Mutational analysis of a nanobody against a bacterial cold shock domain-containing protein

The target is a bacterial cold shock domain-containing protein.

Target sequence: MARGTIKWFNGDKGYGFIQAENGGRDIFVHRTAVEGLGFNEVLREGELVEYTLRQTPKGPQAVDVERLQDQLL

Starting nanobody sequence, numbered sequentially like the target: QVQLVESGGGLVQAGGSLRLSCAASGFTFPIVRVAWYRQAPGKEREWVAAIYIIRNEPRYADSVKGRFTISRDNAKNTVYLQMNSLKPEDTAVYYCNVRVRLAPLVFARYWGQGTQVTVSA

In silico complex, binder last:
Amino acid sequence: MARGTIKWFNGDKGYGFIQAENGGRDIFVHRTAVEGLGFNEVLREGELVEYTLRQTPKGPQAVDVERLQDQLL
Amino acid sequence: QVQLVESGGGLVQAGGSLRLSCAASGFTFPIVRVAWYRQAPGKEREWVAAIYIIRNEPRYADSVKGRFTISRDNAKNTVYLQMNSLKPEDTAVYYCNVRVRLAPLVFARYWGQGTQVTVSA
């Protein structure tokens, strides 16, 4: 799995982008790929995540996204 | 040897209920989170529910909140998913996924084999 931080997330559209820890292209994330994202919650800018990278014709996409804040608390 | 054994799947009519079980054994590192995922034919796997062990904190996907309840039995090292008010859209293979902590910021994940849930109209 890879690690990164949420760059931004649009709650109305239900998607955003991850900035990878080791650099490179921003990674698309849809809310349905995110574990632990509750009703009407949004991912917060700077939130630490781990994810599986999937390459698609439209670019890299995150799947099986896990929020790490709950593990650190 | 690490094992995750799911059970409790089956065929049920819409509006019915099922209880899934995920029994964990052979883990030598602390389990910090147990989650349920599901995958329907032709669709991507999606998160359904999770329980964060230290805080005993359940979380649910929007599509199942109010209908599904995740719980655990520490004595049996087992996590349950009580699924009520089932809909045909809940038809999928349901997978248990366990996250263990190997070091402060180092984790491993383990998948179960899956159990089929079929909800008829």

Every structure and outcome described here reflects a computed prediction of the interface rather than a laboratory measurement.

1. The predicted affinity of mutant Y52S is sharply down. In the parent sequence, the best design so far, Tyr52 of binder CDR2 hydrogen-bonds to target Glu35 and packs against Asp70. The mutant cannot be placed reliably on the target. Serine retains a hydroxyl but probably lacks the necessary reach.

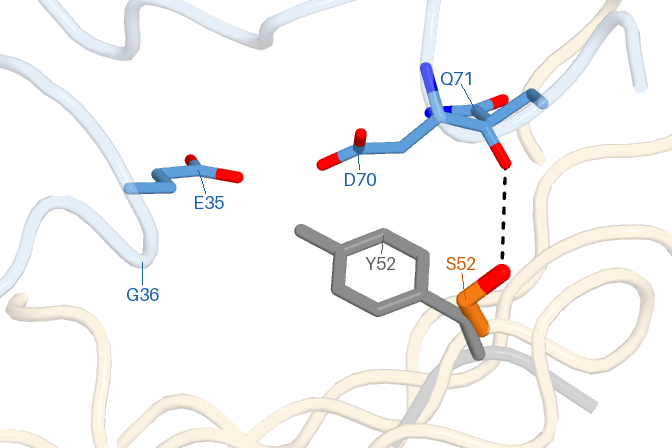
Y52S near target Glu35, Gly36, Asp70 and Gln71, with the old side chain gray, the new one orange and target residues blue. Throughout, dashed lines are the polar contacts of just the one model drawn; only those that persist from model to model count as bonds in the text.

2. For the R33H+F107Y mutant, predicted affinity falls steeply relative to the parent sequence. Binder Arg33, in CDR1, forms salt bridges with target Glu35 and Glu66, while Phe107, in CDR3, rests against target Leu68 and Gln71. No dependable complex emerges, and either mutation could be responsible.

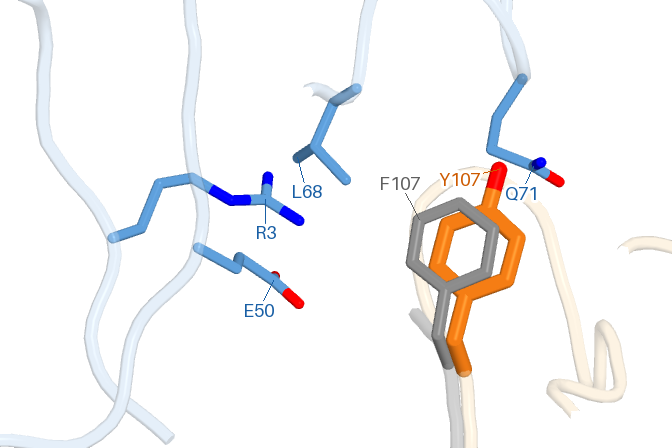
F107Y superimposed on the parent pose, near target Arg3, Glu50, Leu68 and Gln71.

3. R33Y makes predicted binding much weaker. The mutant's placement is uncertain, but a neutral tyrosine cannot reproduce the arginine's salt bridges to target Glu35 and Glu66, which plausibly accounts for the loss.

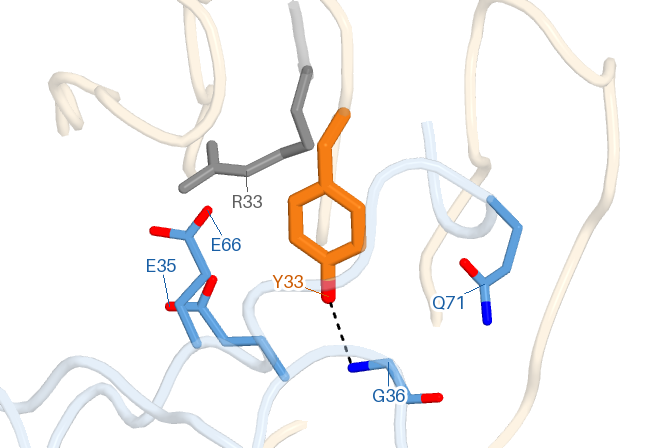
R33Y near target Glu35, Gly36, Glu66 and Gln71.

4. Modelled binding after R55H+L105E deteriorates greatly. Arg55 of CDR2 originally lies against target Leu73, while Leu105 of CDR3 touches target Leu72 and hydrogen-bonds through its backbone to Arg3. Glutamate may suit a leucine neighbour poorly, but the mutations are confounded and no reliable structure results.

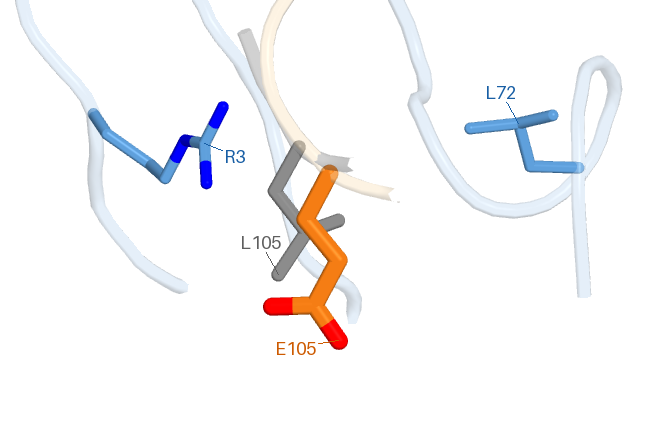
L105E near target Arg3 and Leu72.

5. R59E+F107L merits attention because it severely impairs predicted binding. Arg59 of CDR2 bonds to the target's Gly36 backbone and pairs with Glu41, although it lies near Arg67. Charge reversal could trade repulsion from Arg67 for repulsion from Glu41, while binder Leu107 offers less packing surface than phenylalanine. The complex is too uncertain to confirm either effect.

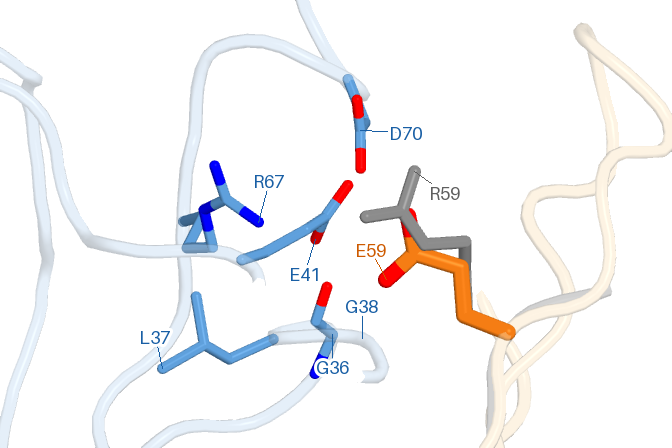
R59E superimposed on the parent pose, near target Gly36, Glu41 and Arg67.

6. The predicted affinity of mutant E57Q+R101L is up. Glu57 of CDR2 sits near the similarly charged target Asp70, whereas neutral Gln57 just brushes target Gln71 and Leu72. In CDR3, Leu101 gives up the arginine's hydrogen bond to the target's Gln71 backbone and finds no stable partner. Binder Tyr52 and Arg99 gain contacts with target Leu72, although Arg99 loses its salt bridge to Glu35. Relief of repulsion is a plausible explanation, but neither mutation is tested alone. Both enter the parent sequence.

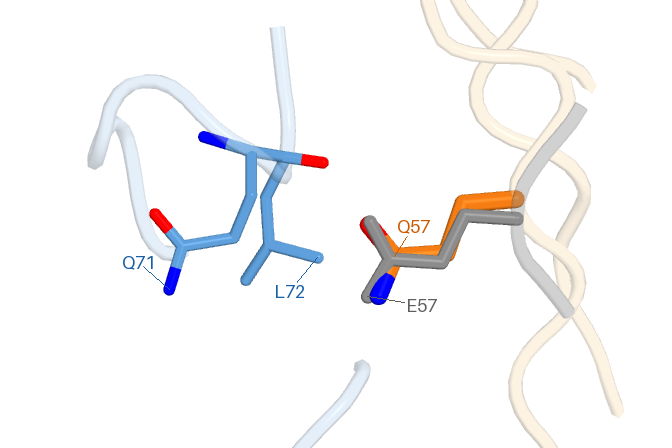
E57Q near target Gln71 and Leu72.

7. For the A35M mutant, predicted affinity drops far below that of the parent sequence. Ala35 of CDR1 only grazes target Glu35. Methionine may crowd this glutamate and its binder partners, though there is no trustworthy structure to show it.

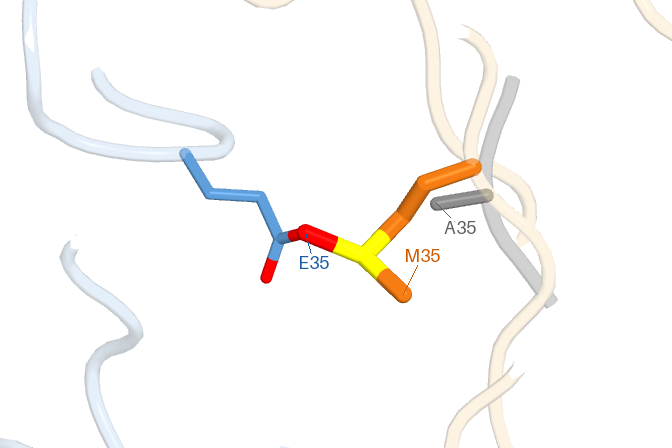
A35M beside target Glu35.

8. Y52T+I54L makes computed binding far weaker. In CDR2, Thr52 loses the tyrosine's hydrogen bond to target Glu35 and its packing on Leu72. Leu54 only skims target Gln71 to Leu73, whereas isoleucine packs against Leu73. The binder shifts, and a new salt bridge from its Arg55 to target Asp70 evidently fails to compensate.

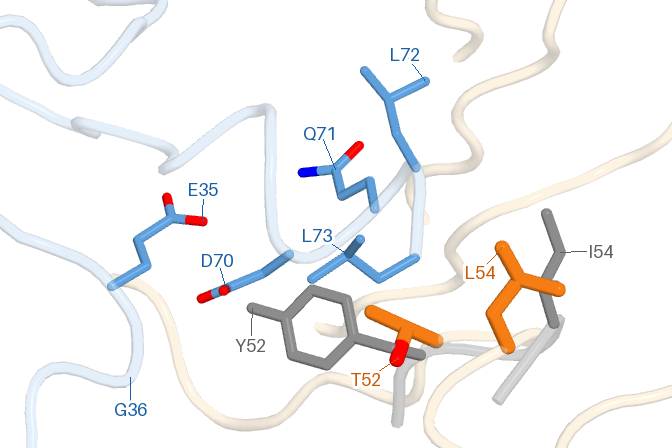
Y52T+I54L near target Glu35, Gly36 and Asp70 to Leu73.

9. Modelled binding after A108E improves. Neither alanine nor glutamate at this CDR3 position contacts the target consistently. Elsewhere, binder Arg59 gains packing on target Leu72, and binder Leu105 on Leu73, but the contacts do not reveal how the mutation produces this. A108E joins the parent sequence.

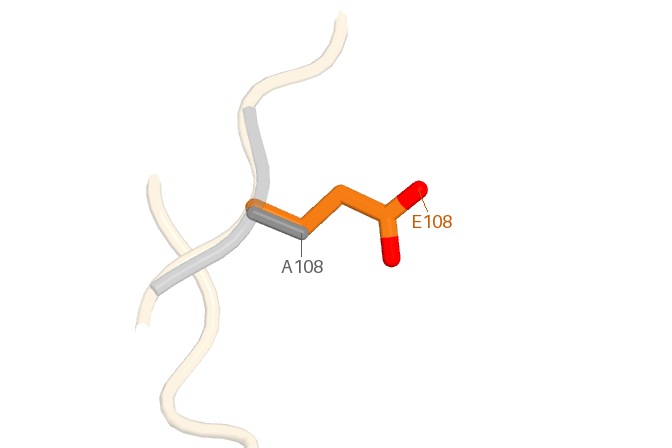
A108E, with no target residue close enough to draw.

10. Y52W is of interest because it impairs predicted binding. The larger ring packs against target Gly36, Asp70, Gln71 and Leu73 and hydrogen-bonds to Asp70, but the binder moves and the tyrosine's bond to target Glu35 disappears. Broader contact apparently cannot replace the specific fit of tyrosine.

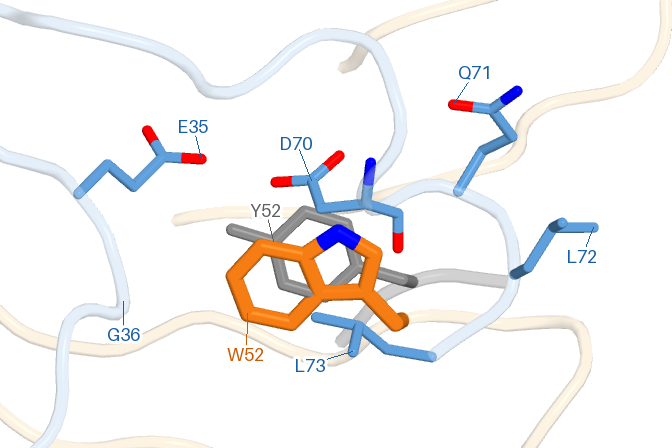
Y52W near target Glu35, Gly36 and Asp70 to Leu73.

11. The predicted affinity of mutant R59S+L105D is markedly down. Serine is probably too short to reach the arginine's target partners, Gly36, Glu41 and Leu72, and aspartate puts a charge where binder Leu105 meets target Leu73. No binding mode is clearly defined, and the two effects cannot be separated.

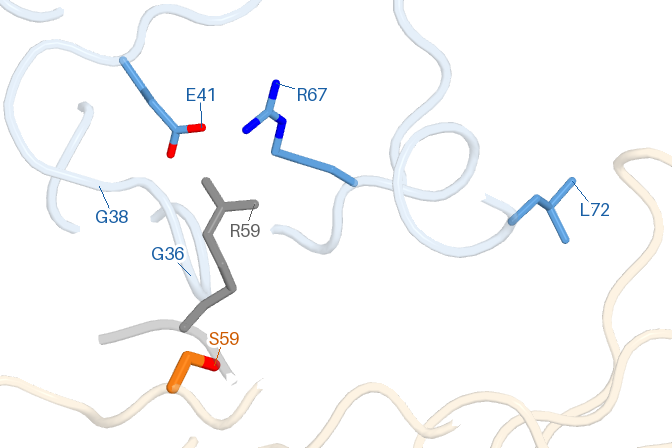
R59S near target Gly36, Glu41, Arg67 and Leu72.

12. For the R55K+F107L mutant, predicted affinity falls relative to the parent sequence. Binder Arg55 packs against target Asp70 and Gln71, whereas lysine scarcely reaches Gln69. Binder Phe107 covers target Leu68 and Leu73, whereas leucine makes only glancing contact with Arg3 and Leu72. The binder shifts, and poorer packing at either site may contribute.

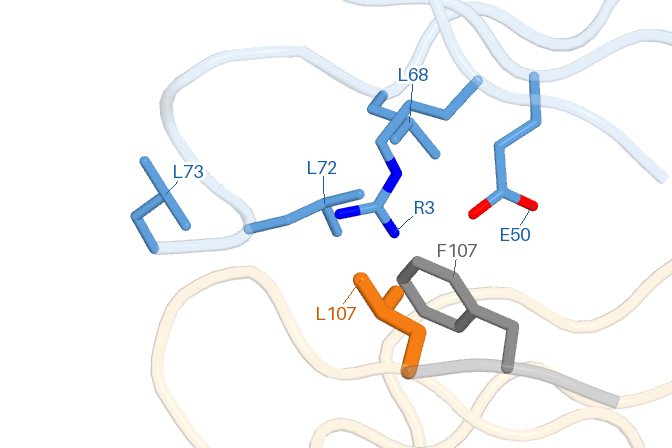
F107L near target Arg3, Leu68, Leu72 and Leu73.

13. R33F+N97Y makes predicted binding much weaker. Binder Phe33 lies against target Glu35 and Gln71 but cannot form salt bridges. In CDR3, Tyr97 gains a hydrogen bond to target Glu66, which asparagine hardly touches. The binder repositions and its Tyr52 releases target Glu35. Lost charge pairing would agree with the R33Y result, although Tyr97 may also be harmful.

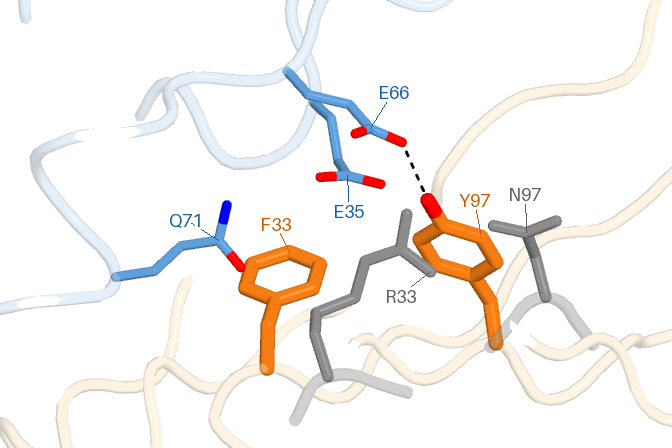
R33F+N97Y near target Glu35, Glu66 and Gln71.

14. Computed binding after R99K+L105T deteriorates severely. In CDR3, Lys99 keeps the salt bridge to target Glu66 but loses the arginine's hydrogen bond to the Leu72 backbone. Binder Thr105 keeps its backbone bond to target Arg3 but loses the packing on Leu73. Conserving charge thus seems insufficient when the hold on the target's C-terminal leucines loosens.

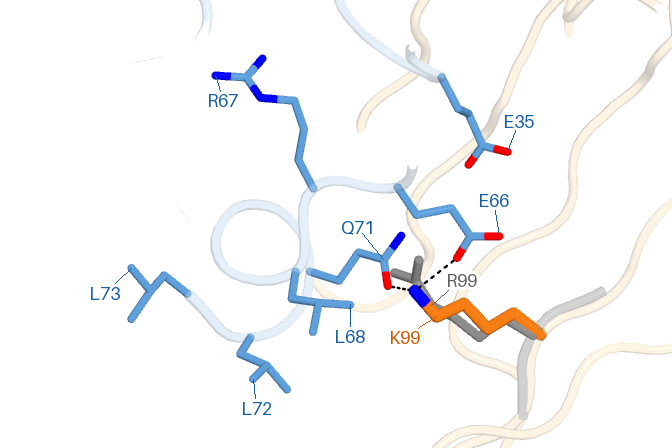
R99K near target Glu35, Glu66, Leu72 and Leu73.

15. Y52L+R109H merits attention because it reduces predicted binding. Binder Leu52 rests on target Asp70 and Gln71, without a hydroxyl for Glu35. In CDR3, His109 still touches target Met1, but replaces salt bridges to Glu50 and Glu66 with a hydrogen bond to Glu50. In the shifted complex, framework Tyr37 also loses target Glu35. Weaker engagement of these glutamates is a likely cause.

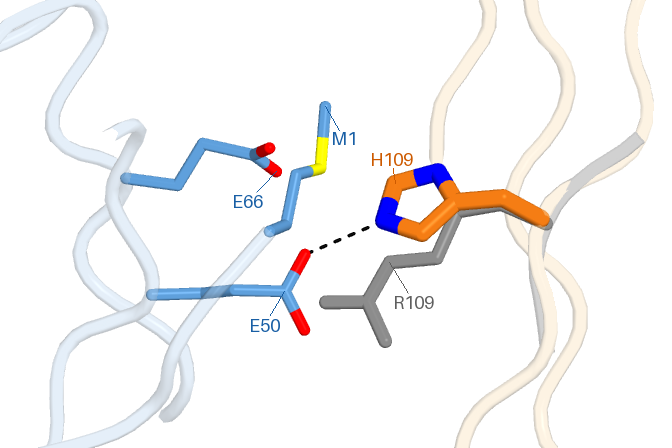
R109H near target Met1, Glu50 and Glu66, with the parent binder superimposed on the new pose.

16. The predicted affinity of mutant R33K+R55N is sharply down. Binder Lys33 preserves the salt bridges to target Glu35 and Glu66, but Asn55 loses the arginine's packing on target Asp70 and Gln71. The binder moves, and its Tyr52 parts from target Glu35 and Leu72. Arginine's shape may matter at either position.

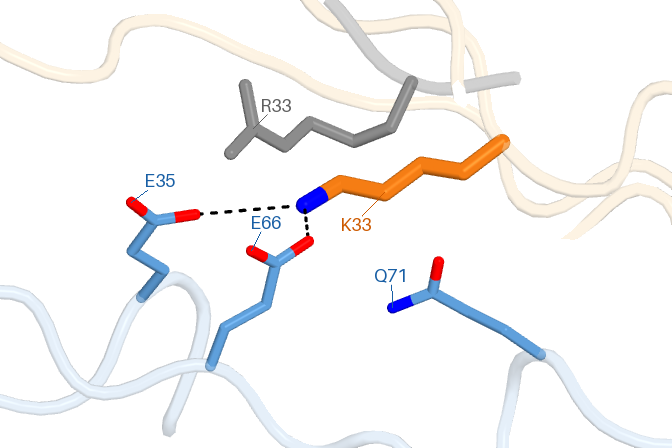
R33K near target Glu35, Glu66 and Gln71.

17. For the R33Y+R99N mutant, predicted affinity falls steeply relative to the parent sequence. Both binder arginines pair with target Glu66, and Arg33 also with Glu35. Neutral replacements presumably leave this acidic patch poorly compensated, and no credible complex is obtained.

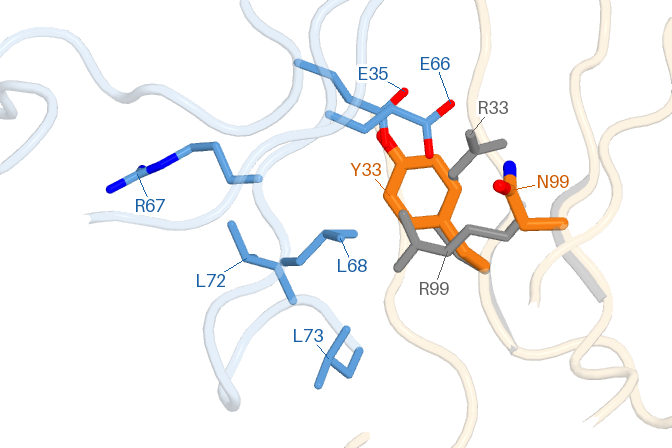
R33Y+R99N superimposed on the parent pose, near target Glu35, Glu66 and Leu72.

18. R99I makes modelled binding far weaker. Isoleucine still touches target Glu66 and Leu72, but forms neither the salt bridge to the former nor the hydrogen bond to the latter's backbone. Binder Asp62 also loses its bond to the target's Phe39 backbone. This single mutation suggests that packing cannot substitute for arginine's polar interactions here.

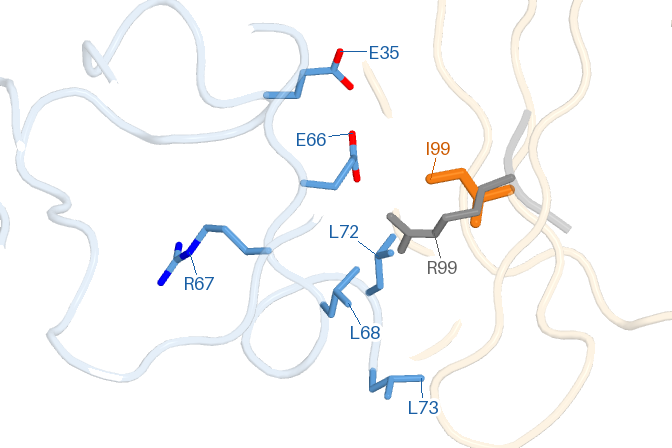
R99I near target Glu35, Glu66, Leu72 and Leu73.

19. Predicted binding after I53Y+P58I improves. Neither original CDR2 residue has a persistent target contact; Tyr53 just brushes target Leu73, and Ile58 finds no steady partner. Binder Arg33 and Tyr37 lose packing on target Glu35, so the contacts leave the gain unexplained. Both mutations are retained.

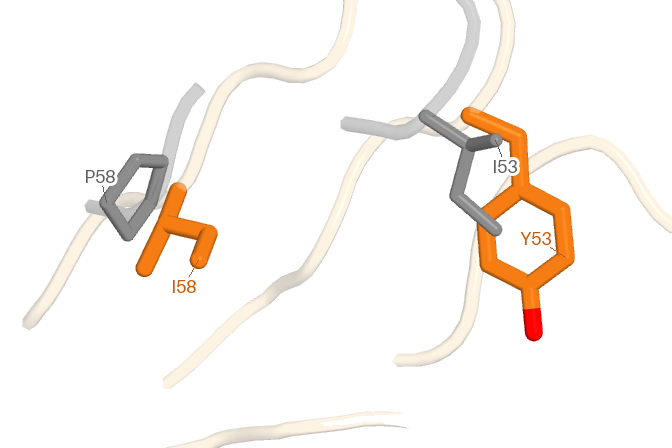
I53Y+P58I, with no target residue close enough to draw.

The best design overall carries I53Y+E57Q+P58I+R101L+A108E. It is predicted to bind far better than the starting nanobody, and its interface is modelled with confidence.

Final sequence: QVQLVESGGGLVQAGGSLRLSCAASGFTFPIVRVAWYRQAPGKEREWVAAIYYIRNQIRYADSVKGRFTISRDNAKNTVYLQMNSLKPEDTAVYYCNVRVLLAPLVFERYWGQGTQVTVSA

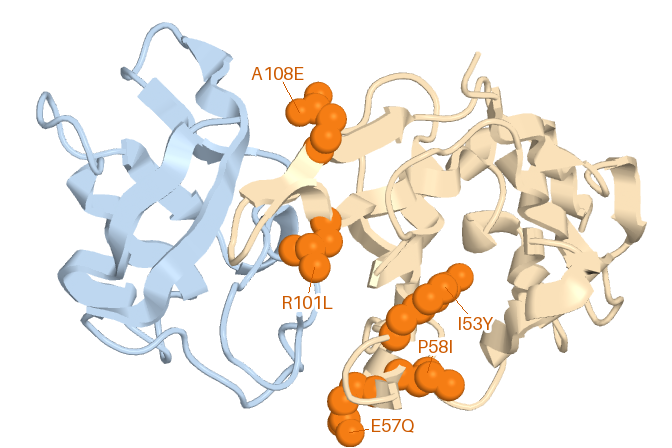
The final complex, with the target pale blue, the binder pale orange and side chains that differ from the start as orange spheres.

The predictions favor a binder that meets the target's acidic surface with arginines: Arg33 for Glu35 and Glu66, Arg99 for Glu66 and the Leu72 backbone, and, less certainly, Arg109 for Glu50 and Glu66. They also favor tyrosine at binder position 52, linking target Glu35 and Leu72, and small alanine over methionine at position 35. Binder Arg55, Arg59 and the hydrophobic Ile54, Leu105 and Phe107 hold the target's C-terminal segment, although the evidence for keeping them comes only from paired mutations. Framework Tyr37, Glu44, Arg45, Trp47 and Asp62 add contacts that remain untested.

The predictions disfavor neutralizing the central arginines, replacing Tyr52, thinning the packing on the target's terminal leucines and, possibly, placing negative charge beside target Asp70. The predicted gains come from mutations at peripheral positions that leave the central side chains in place.